The target is a Barwin domain-containing protein from the fungal order Xylariales, and the binder is an antibody Fv with a heavy chain (HC) and a light chain (LC), each numbered sequentially.

Target: MFSLTKIVAAVGLVATSAVAFTGDLTHYDAGLGACGWTNTASDMIVALAIAQYGTDANPNNAAVCGKQIAINYNGKTVVAEVVDKCWGCASGDIDVSNAVFSQLTDLGVGRVQVTWDFI

Starting design: VH: QVQLQQSGAELMNPGASVKISCKSTGYTFSNLIMEWVKQRPGHGLEWMGEIDAKTGRTNHNEKFKGKAIFTADASSNTAYMELSSLTSEDSAVYYCARNDGDDNILMAYWGQGTLVTVSA VL: DVLMTQTPLSLPVSLGDQASISCRSSQTLLGFFSNNKLEWYLQKPGQSPKLLIYKASERASGVPDRVSGSGSGTDFTLKISRVEAEDLGVYYCFQRFRRQKTFGGGTKLEIK

The predicted pose of the binder on its target:
């Protein structure tokens, strides 16, 4: 029989809510990114601002490398994989492949405000 | 039309270094990413590594870390590979190949190859 | 590293035959969005390699439709429905899954 102590400990781990990021969405030319992978414009990928990517001396070691984010815009949600660092991004801004951007809005728009979070 | 022009054949002494160039000409949408491939006589193709000319970032096949150094000059669309401490195992044809921005392809265009021969 | 195993090593054919070349990877090459990171190259005698197939099944520009790729995940096949003399040479599969990239050992397509 399971002890009541184990049940109480499990209940004590109720997750708190996280605040989603708000920032600008832009698009960029994919290549050999900070995570050490080589990508093209058709891959579903994102570059994060330094504030979210981190400052490890070897950028391949960033904990965010390979993590996925969900990006929300006008009732659409698109998933992208973190592969790069965006030096020109303000905190919370994200820079994505053409494949990601075009699923959310037209490439010619260039910049839109989105919400996003890690999944 | 995209073309890749490699530097000419090299006859080298053991222990020397050699630098091979690869110049990309012709219009393409994408920034230059250059792949390097080794082929020893009678052997298959071996991926050596790559460079992103815009950022200078490199990725190596672990076998070639310490053997090959990749550099690039984005303004001239030229990439370079330097091989050091040459031995007979380095005698091969070396190819460069580059990406195409219209397709999801890293080695869309190939150079003519550069033969490196390391004398005994 | 991802190991790429090609079979057969040599494939003797008569002109007009169908040819089939196998490539097996030690890990899945299927990217997150159902995008296989598998390519096929042909090297004709005395020439540089040339791209035939990308994303496991997409033909590069100028590749005739008698050349086709199929498969997903770990098992991939290149087929030539009617071999012509210009198809002779060595075929290589190539994986570009993440950081380390590898060629298969090659399959020589030659006349009996």
């Amino acid at each position: 029989m399971f002890s009541l102590t184990k049940i109480v400990a499990a209940v004590g781990l109720v997750a708190t809510s996280a605040v989603a990021f708000t920032g600008d969405l832009t698009h960029y030319d994919a290549g050999l990114g900070a995570c050490g992978w080589t990508n093209t414009a058709s891959d579903m990928i994102v570059a994060l601002a330094i504030a979210q990517y981190g400052t490890d001396a070897n950028p391949n070691n960033a904990a965010v490398c390979g993590k996925q984010i969900a990006i929300n815009y006008n009732g659409k949600t698109v998933v992208a994989e973190v592969v790069d660092k965006c030096w020109g991004c303000a905190s919370g801004d994200i820079d994505v492949s053409n494949a990601v951007f075009s699923q959310l809005t037209d490439l010619g728009v260039g910049r839109v405000q989105v919400t996003w979070d890690f999944i | 039309q995209v073309q890749l022009q490699q530097s000419g054949a090299e006859l080298m002494n053991p222990g020397a270094s050699v630098k091979i160039s690869c110049k990309s000409t012709g219009y393409t949408f994408s920034n230059l990413i250059m792949e390097w491939v080794k082929q020893r006589p009678g052997h298959g193709l071996e991926w050596m590594g790559e460079i992103d000319a815009k950022t200078g970032r490199t990725n190596h096949n672990e076998k070639f870390k310490g053997k090959a150094i990749f550099t690039a000059d984005a303004s001239s669309n030229t990439a370079y590979m330097e091989l050091s401490s040459l031995t007979s195992e380095d005698s091969a044809v070396y190819y460069c190949a580059r990406n195409d921005g219209d397709d999801n392809i890293l080695m869309a265009y190939w150079g003519q190859g550069t033969l490196v021969t390391v004398s005994a | 590293d991802v190991l790429m195993t090609q079979t057969p090593l040599s494939l003797p054919v008569s002109l007009g035959d169908q040819a089939s070349i196998s490539c097996r990877s030690s890990q899945t090459l299927l990217g997150f969005f159902s995008n296989n990171k598998l390519e096929w190259y042909l090297q004709k005698p005395g020439q540089s390699p040339k791209l035939l197939i990308y994303k496991a099944s997409e033909r590069a520009s100028g590749v005739p439709d008698r050349v086709s790729g199929s498969g997903s995940g770990t098992d991939f096949t290149l087929k030539i429905s009617r071999v012509e003399a210009e198809d002779l040479g060595v075929y290589y599969c190539f994986q570009r899954f993440r950081r380390q990239k590898t060629f298969g050992g090659g399959t020589k397509l030659e006349i009996k």

Every structure and every change in binding described here is computed, not measured at the bench.

### Trial 1: I33V + R57S + N104E (HC) with R98K (LC)

Problem: This mutant changes all three heavy-chain CDRs and CDR-L3. In the starting design, HC Ile33 packs on target Gly31 and Thr38. HC Arg57 hydrogen-bonds to the backbone of target Leu32, packs on Leu32, Gly33 and Ala34, and forms a salt bridge with Asp84. HC Asn104 hydrogen-bonds to target Thr40, while LC Arg98 packs on target Trp37 and pairs with Glu81. If you have time, could you check whether the four mutations give the target a stronger partner than the starting design?

Solution: No, a weaker one is predicted, so the starting design remains the parent. The model doesn't place the mutant reliably enough to read new contacts. One possible factor is that Ser57 is too small and polar to cover target Leu32 well, but four mutations arrive together and none can be singled out.

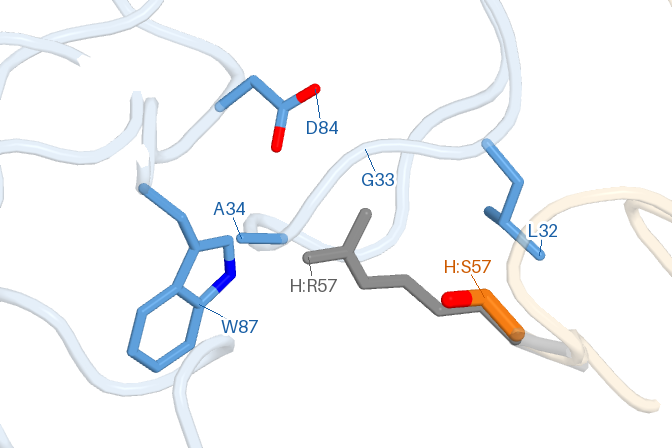
HC R57S laid onto the earlier design's pose, with the old side chain in gray, the new one in orange and target residues Leu32, Gly33, Ala34, Asp84 and Trp87 in blue. Throughout, dashed lines are the polar contacts of just the one model drawn; only those that persist from model to model count as bonds in the text.

### Trial 2: I33S + E50H + R57Y (HC) with K101Q (LC)

Problem: HC Ile33 and Arg57 have the contacts described above. HC Glu50, in CDR-H2, hydrogen-bonds to target Thr38, and LC Lys101, in CDR-L3, only grazes that same threonine. Does this combination leave the binder binding the target better or worse than the parent?

Solution: Worse, according to the prediction, and the parent stays. The mutant's pose is too uncertain to show what the new side chains touch. Ser33 is smaller and more polar than isoleucine, so it probably gives up some nonpolar packing, though the other three mutations may matter as much.

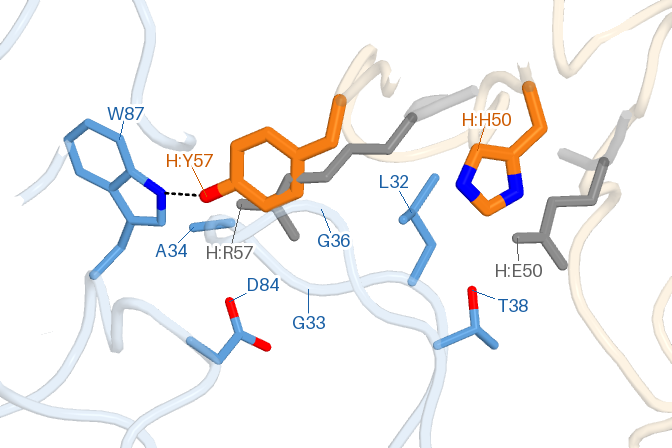
HC R57Y and E50H, shown with target residues Leu32, Gly33, Ala34, Gly36, Thr38, Asp84 and Trp87.

### Trial 3: N59P (HC) with R98H (LC)

Problem: HC Asn59, in CDR-H2, packs on target Leu32. LC Arg98 lies against target Trp37 and holds a salt bridge with Glu81. Would you expect replacing them with proline and histidine to help this binder engage the target?

Solution: No, the pair is predicted to hinder engagement, and the parent is unchanged. No dependable contacts can be read for Pro59 or His98. Histidine is often uncharged near neutral pH, so it may be a poorer partner for target Glu81, but the trial doesn't separate that from the effect of proline.

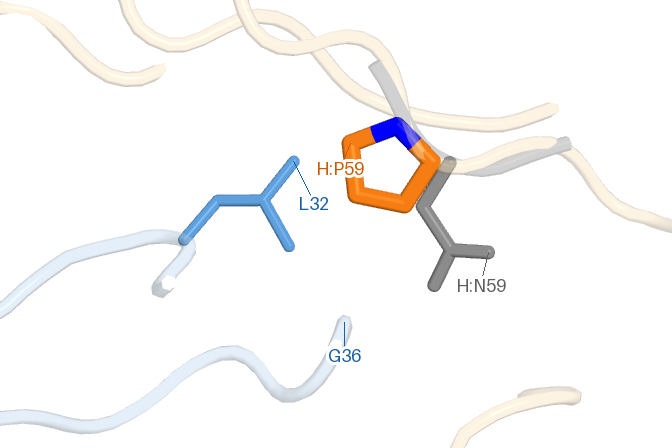
HC N59P laid onto the earlier design's pose, beside target residues Leu32 and Gly36.

### Trial 4: R99V (LC)

Problem: LC Arg99 sits in CDR-L3. Its side chain hydrogen-bonds to the backbone of target Cys35 and Asn60, and it packs on Gly36 and Trp37. Is a change to valine expected to increase the affinity of the binder for the target?

Solution: No; a decrease is expected, and the parent carries on. This is a single mutation, so the predicted loss belongs to it. Valine's pose is unclear, but its short hydrocarbon side chain cannot make arginine's hydrogen bonds, which likely explains at least part of the drop.

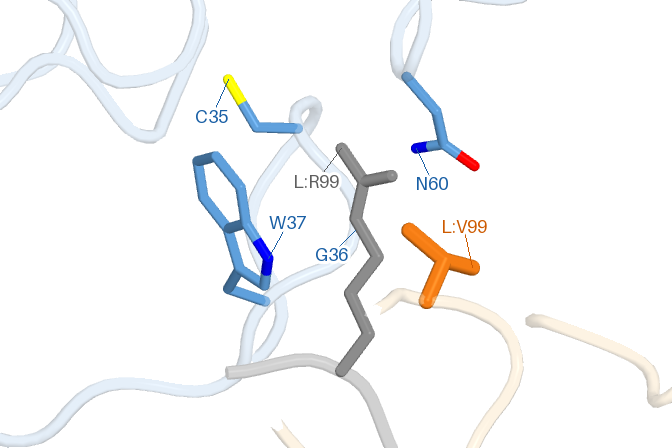
LC R99V, shown with target residues Cys35, Gly36, Trp37 and Asn60.

### Trial 5: R57L (HC)

Problem: HC Arg57, in CDR-H2, is still arginine in the parent. It reaches the backbone of target Leu32, packs on Leu32, Gly33 and Ala34, and pairs with Asp84. Is this binder improved by leucine at that position?

Solution: It appears so: binding is predicted to be better, and this mutant becomes the new parent. Leu57 keeps only the packing on target Leu32. The salt bridge is gone, and LC Arg99 no longer packs on Gly36. A plausible reason is that a nonpolar side chain suits target Leu32 without the cost of partly burying a charge.

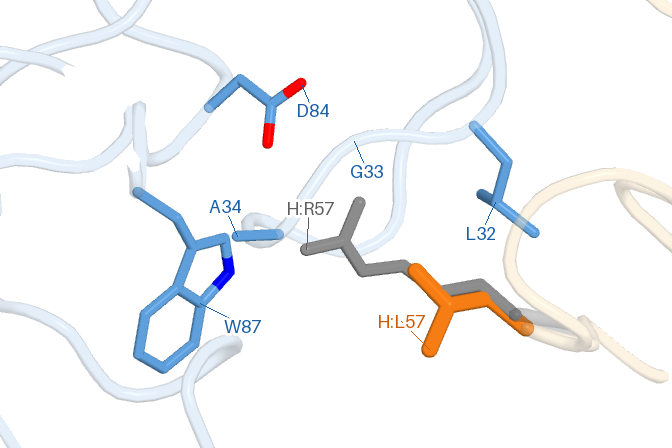
HC R57L, shown with target residues Leu32, Gly33, Ala34, Asp84 and Trp87.

### Trial 6: N59S + I105H (HC) with R96Q + R98K (LC)

Problem: In the new parent, HC Asn59 lightly touches target Leu32 and Gly36, and HC Ile105, in CDR-H3, brushes Thr40. In CDR-L3, the side chain of LC Arg96 hydrogen-bonds to the backbone of target Thr38, and LC Arg98 packs on Trp37 and pairs with Glu81. How would you rate the four mutations as a modification to the binder's binding?

Solution: Harmful, most likely, with a large predicted loss; the R57L design remains the parent. The new contacts can't be read with confidence. Lysine keeps arginine's charge but lacks its flat end group, which may suit target Trp37 less well. The blame can't be divided among the four.

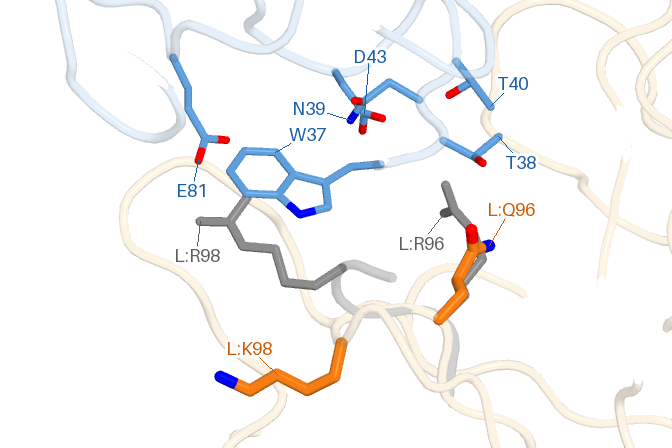
LC R98K and R96Q laid onto the earlier design's pose, near target residues Trp37, Thr38, Asn39, Thr40, Asp43 and Glu81.

### Trial 7: G101T + I105P (HC)

Problem: Both positions lie in CDR-H3. HC Gly101 has no steady contact with the target, and HC Ile105 only skims target Thr40. Could you check whether threonine and proline here make a stronger partner than the parent?

Solution: Yes, a stronger partner is predicted, and this mutant becomes the parent. Neither new residue has a steady target contact, although LC Arg99 packs on target Gly36 again. The contacts don't really explain the gain. Both mutations reduce backbone flexibility, so a steadier loop is one possibility.

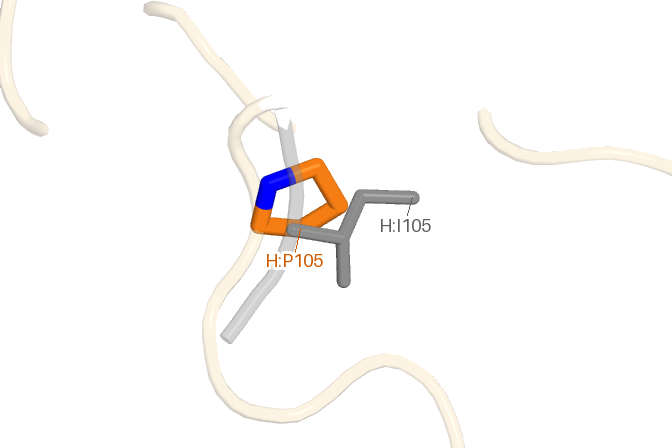
HC I105P in CDR-H3, with no target residue close enough to be drawn.

### Trial 8: N99I (HC) with N35I (LC)

Problem: HC Asn99, in CDR-H3, makes no steady contact. LC Asn35, in CDR-L1, hydrogen-bonds to target Asp43. With isoleucine at both positions, does the binder bind the target better or worse than the parent?

Solution: Worse, by prediction, so the parent is kept. Ile99 now packs on target Thr38, and HC Thr101 gains a backbone-to-backbone hydrogen bond with Ala41. In exchange, Ile35 touches nothing steadily and HC Leu106 loses its packing on Thr38. Losing a polar partner for Asp43 may be part of the cost, but the two mutations aren't separated.

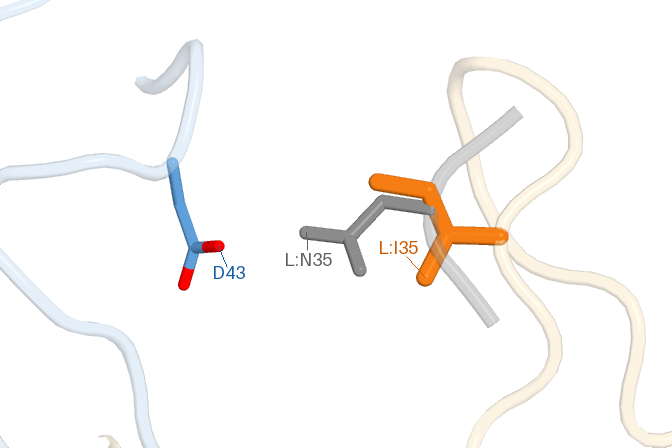
LC N35I, shown with target residue Asp43.

### Trial 9: D52V + N59L (HC) with F32N + R99F (LC)

Problem: In CDR-H2, the side chain of HC Asp52 hydrogen-bonds to the backbone of target Leu32, and HC Asn59 packs on that leucine. LC Phe32, in CDR-L1, packs on target Gln68, Val79 and Glu81. LC Arg99 hydrogen-bonds to the backbone of Cys35 and packs on Gly36 and Asn60. Would you expect this set to help the binder engage the target?

Solution: No, it is predicted to hinder engagement badly, and the parent stays. No trustworthy new contacts emerge. Val52 and Phe99 cannot make the side-chain hydrogen bonds of the residues they replace, a likely cost, though its share of the loss is unknown.

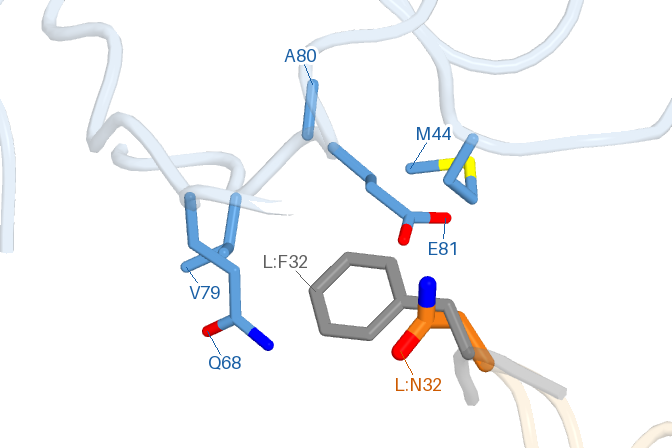
LC F32N laid onto the earlier design's pose, among target residues Met44, Gln68, Val79, Ala80 and Glu81.

### Trial 10: N31K + N99I (HC) with F33L + N35I (LC)

Problem: The N99I + N35I pair returns with two companions. HC Asn31, in CDR-H1, grazes target Asp29, and LC Phe33, in CDR-L1, packs on Met44 and Val79. HC Asn99 has no steady contact, while LC Asn35 hydrogen-bonds to Asp43. Is this mutant expected to have higher affinity for the target?

Solution: Yes, a large increase is expected, and this mutant becomes the parent. Leu33 still packs on target Met44, and Ile99 grazes Thr38 and Thr40. Lys31 and Ile35 have no steady contacts. CDR-H3 settles in more fully: Thr101 shares a backbone-to-backbone hydrogen bond with Ala41, the backbone of Asp103 hydrogen-bonds to Ser42, and Pro105 packs on Thr40. HC Leu106 loses Thr38, and LC Lys37 loses its salt bridge with Asp43. Since N99I + N35I alone was predicted to be worse on the same parent, N31K, F33L or both likely turn the result around; which one is unresolved.

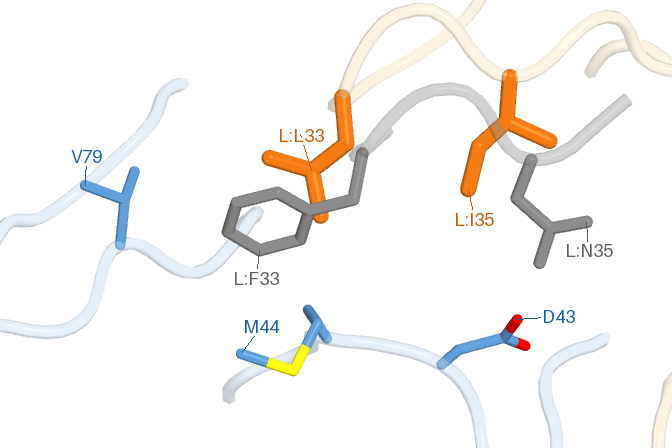
LC F33L and N35I, shown with target residues Asp43, Met44 and Val79.

### Trial 11: F32V (LC)

Problem: In the current parent, LC Phe32 packs on target Met44, Gln68, Val79, Ala80 and Glu81. Is this binder improved by valine there?

Solution: It appears not; predicted binding worsens greatly, and the parent holds. Val32 has no clear pose. As this is the only mutation, the loss can be assigned to it, probably because valine is smaller and lacks the aromatic ring that covers this patch.

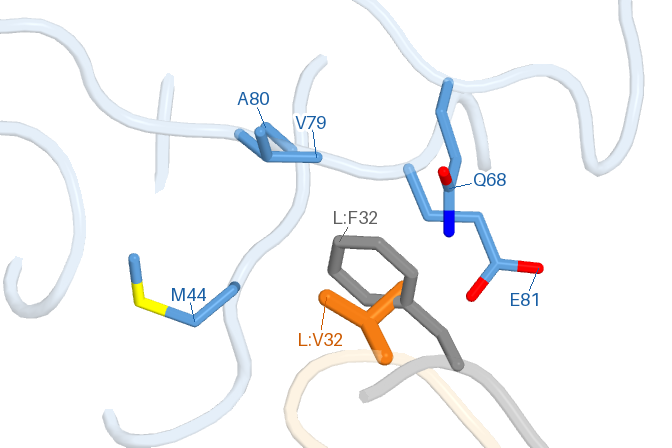
LC F32V, shown with target residues Met44, Gln68, Val79, Ala80 and Glu81.

### Trial 12: I33R + L57M + T101I (HC) with R98K (LC)

Problem: HC Ile33 packs on target Gly31 and Thr38, and HC Leu57 on Leu32. HC Thr101 shares a backbone-to-backbone hydrogen bond with Ala41, and LC Arg98 keeps its place with Trp37 and Glu81. How would you rate this combination?

Solution: Harmful, most likely, and by a wide margin; the parent is retained. The predicted pose is too unsure to describe contacts. Arg33 puts a large charged side chain where a nonpolar one had packed, a plausible problem, but the trial doesn't isolate it.

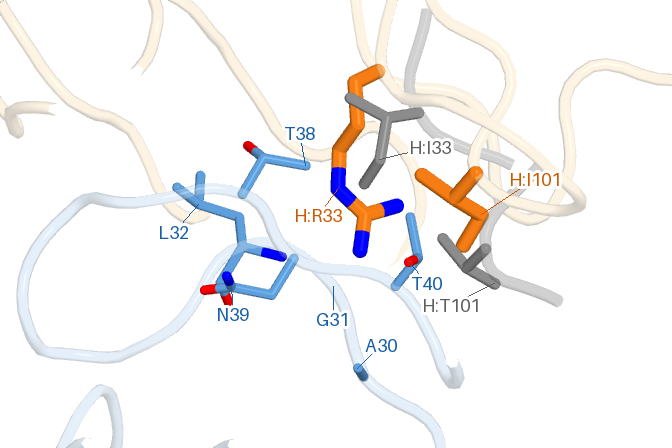
HC I33R and T101I, shown with target residues Ala30, Gly31, Leu32, Thr38, Asn39 and Thr40.

### Trial 13: L57W (HC) with R99Y (LC)

Problem: HC Leu57 packs on target Leu32. The side chain of LC Arg99 hydrogen-bonds to the backbone of Cys35 and Asn60 and packs on Gly36, Trp37 and Asn60. Could you check whether two aromatic replacements make a stronger partner than the parent?

Solution: No, a much weaker one is predicted, and the parent stays. Yet Trp57 packs on target Leu32, Ala34 and Pro59 and hydrogen-bonds to the backbone of Gly33, while Tyr99 packs on Gly36 and Asn60 and hydrogen-bonds to Asn61. Elsewhere, HC Glu50 trades its hydrogen bond with Thr38 for packing on Leu32, HC Ile33 loses Thr38, and HC Asn59 loses Leu32. LC Phe97 and Lys101 gain hydrogen bonds to Trp37 and Gly36. The contacts alone don't explain so large a drop; losing arginine's charge and its packing on Trp37 may contribute.

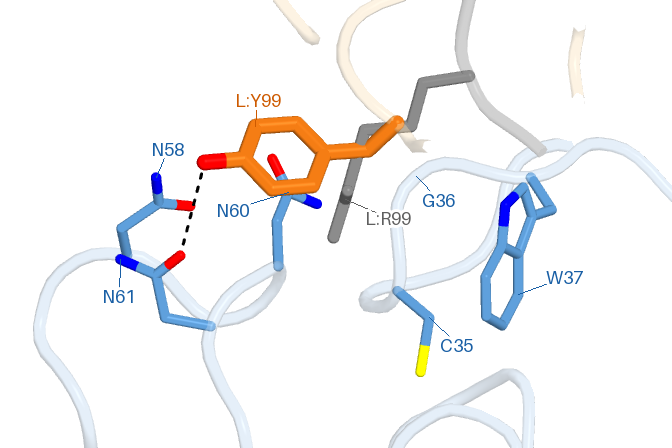
LC R99Y, shown with target residues Cys35, Gly36, Trp37, Asn58, Asn60 and Asn61.

### Trial 14: E50Q + I99V + D100T + P105R (HC)

Problem: HC Glu50 hydrogen-bonds to target Thr38. In CDR-H3, Ile99 brushes Thr38 and Thr40, Asp100 brushes Thr40, and Pro105 packs on Thr40. Does this mutant bind the target better or worse than the parent?

Solution: Worse, and the predicted gap is large, so the parent remains. The new contacts are unresolved. The set removes two negative charges and adds a positive one, a substantial shift in charge that may disturb the interface, but no single mutation can be blamed.

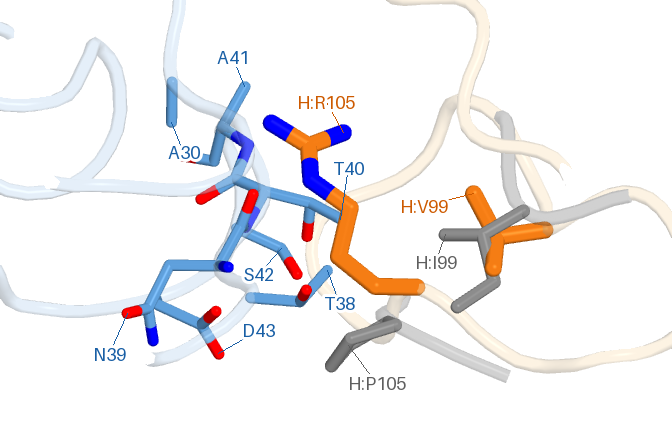
HC P105R and I99V laid onto the earlier design's pose, near target residues Ala30, Thr38, Asn39, Thr40, Ala41, Ser42 and Asp43.

### Trial 15: D52Y + D103E (HC) with R98Y + R99I (LC)

Problem: The side chain of HC Asp52 hydrogen-bonds to the backbone of target Leu32, and the backbone of HC Asp103 hydrogen-bonds to Thr40 and Ser42. LC Arg98 pairs with Glu81 beside Trp37, and LC Arg99 holds the backbone of Cys35 and Asn60. Would you expect these four mutations to help engagement?

Solution: No, they are predicted to hinder it severely, and the parent is kept. The mutant's contacts can't be trusted. Removing both arginines costs two positive charges, including the one paired with target Glu81, which is a likely contributor among several.

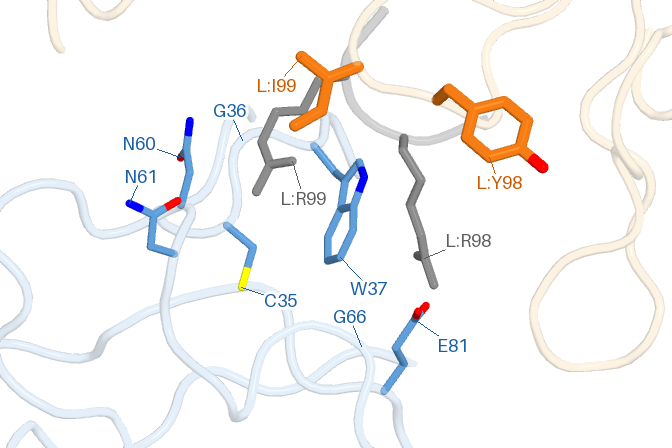
LC R99I and R98Y, shown with target residues Cys35, Gly36, Trp37, Asn60, Asn61, Gly66 and Glu81.

### Trial 16: I33L + T101S + N104L (HC) with L33I (LC)

Problem: HC Ile33 packs on target Gly31 and Thr38, Thr101 pairs with Ala41 through the backbone, and Asn104 hydrogen-bonds to Ser42. LC Leu33 packs on Met44. Is affinity expected to increase with these mostly conservative mutations?

Solution: No; a large decrease is expected, and the parent is unchanged. No reliable pose shows the replacements' contacts. Leu104 cannot hydrogen-bond through its side chain as asparagine can, which may hurt near target Ser42, though the other three mutations remain possible causes.

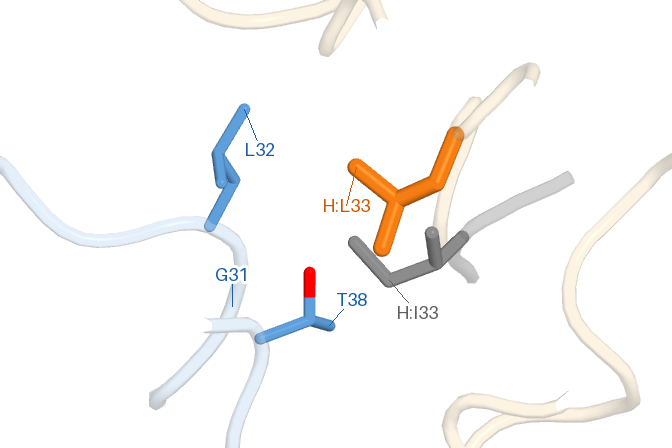
HC I33L, shown with target residues Gly31, Leu32 and Thr38.

### The best design

The mutant from trial 10 finishes as the overall best, with a large predicted improvement over the starting design and a moderately confident modelled interface. It carries N31K, R57L, N99I, G101T and I105P in HC, and F33L and N35I in LC.

Final design: VH: QVQLQQSGAELMNPGASVKISCKSTGYTFSKLIMEWVKQRPGHGLEWMGEIDAKTGLTNHNEKFKGKAIFTADASSNTAYMELSSLTSEDSAVYYCARIDTDDNPLMAYWGQGTLVTVSA VL: DVLMTQTPLSLPVSLGDQASISCRSSQTLLGFLSINKLEWYLQKPGQSPKLLIYKASERASGVPDRVSGSGSGTDFTLKISRVEAEDLGVYYCFQRFRRQKTFGGGTKLEIK

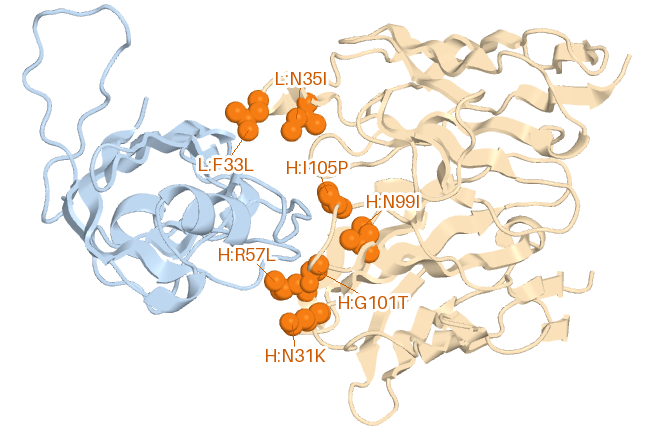
The whole final complex, with the target in pale blue, the binder in pale orange and the side chains that differ from the start as orange spheres.

### What this target wants from a binder

The predictions most clearly favor two light-chain anchors. Position 32 wants a large aromatic: Phe32 covers target Met44, Gln68, Val79, Ala80 and Glu81, and valine alone is predicted to be much worse. Position 99 wants arginine, which reaches the backbone of Cys35 and Asn60 and packs by Trp37; valine alone is predicted to weaken binding, and every mutant with phenylalanine, tyrosine or isoleucine there also falls short. LC Arg98, between Trp37 and Glu81, looks worth keeping too, although its replacements were only tested in company.

On the heavy chain, position 57 favors leucine against target Leu32. Its gain over arginine is isolated, while serine, tyrosine, methionine and tryptophan appear only in losing combinations. Ile33, Glu50, Asp52 and Asn59 are sensible to preserve for the same cautious reason: mutants that change them do worse, but never with one change alone.

CDR-H3 seems to work largely through its backbone, at Thr101 and Asp103, with Asn104 and Pro105 adding contacts to Ser42 and Thr40. The gain from G101T + I105P can't be split. Nor can the later benefit of N31K and F33L, while N35I shows that a lost hydrogen bond to Asp43 can be tolerated in the right setting.

The predictions advise against trimming the aromatic at LC 32, replacing the arginine at LC 99, or judging a mutation by new contacts alone. Changing several contact residues at once is also risky, and makes the result harder to learn from.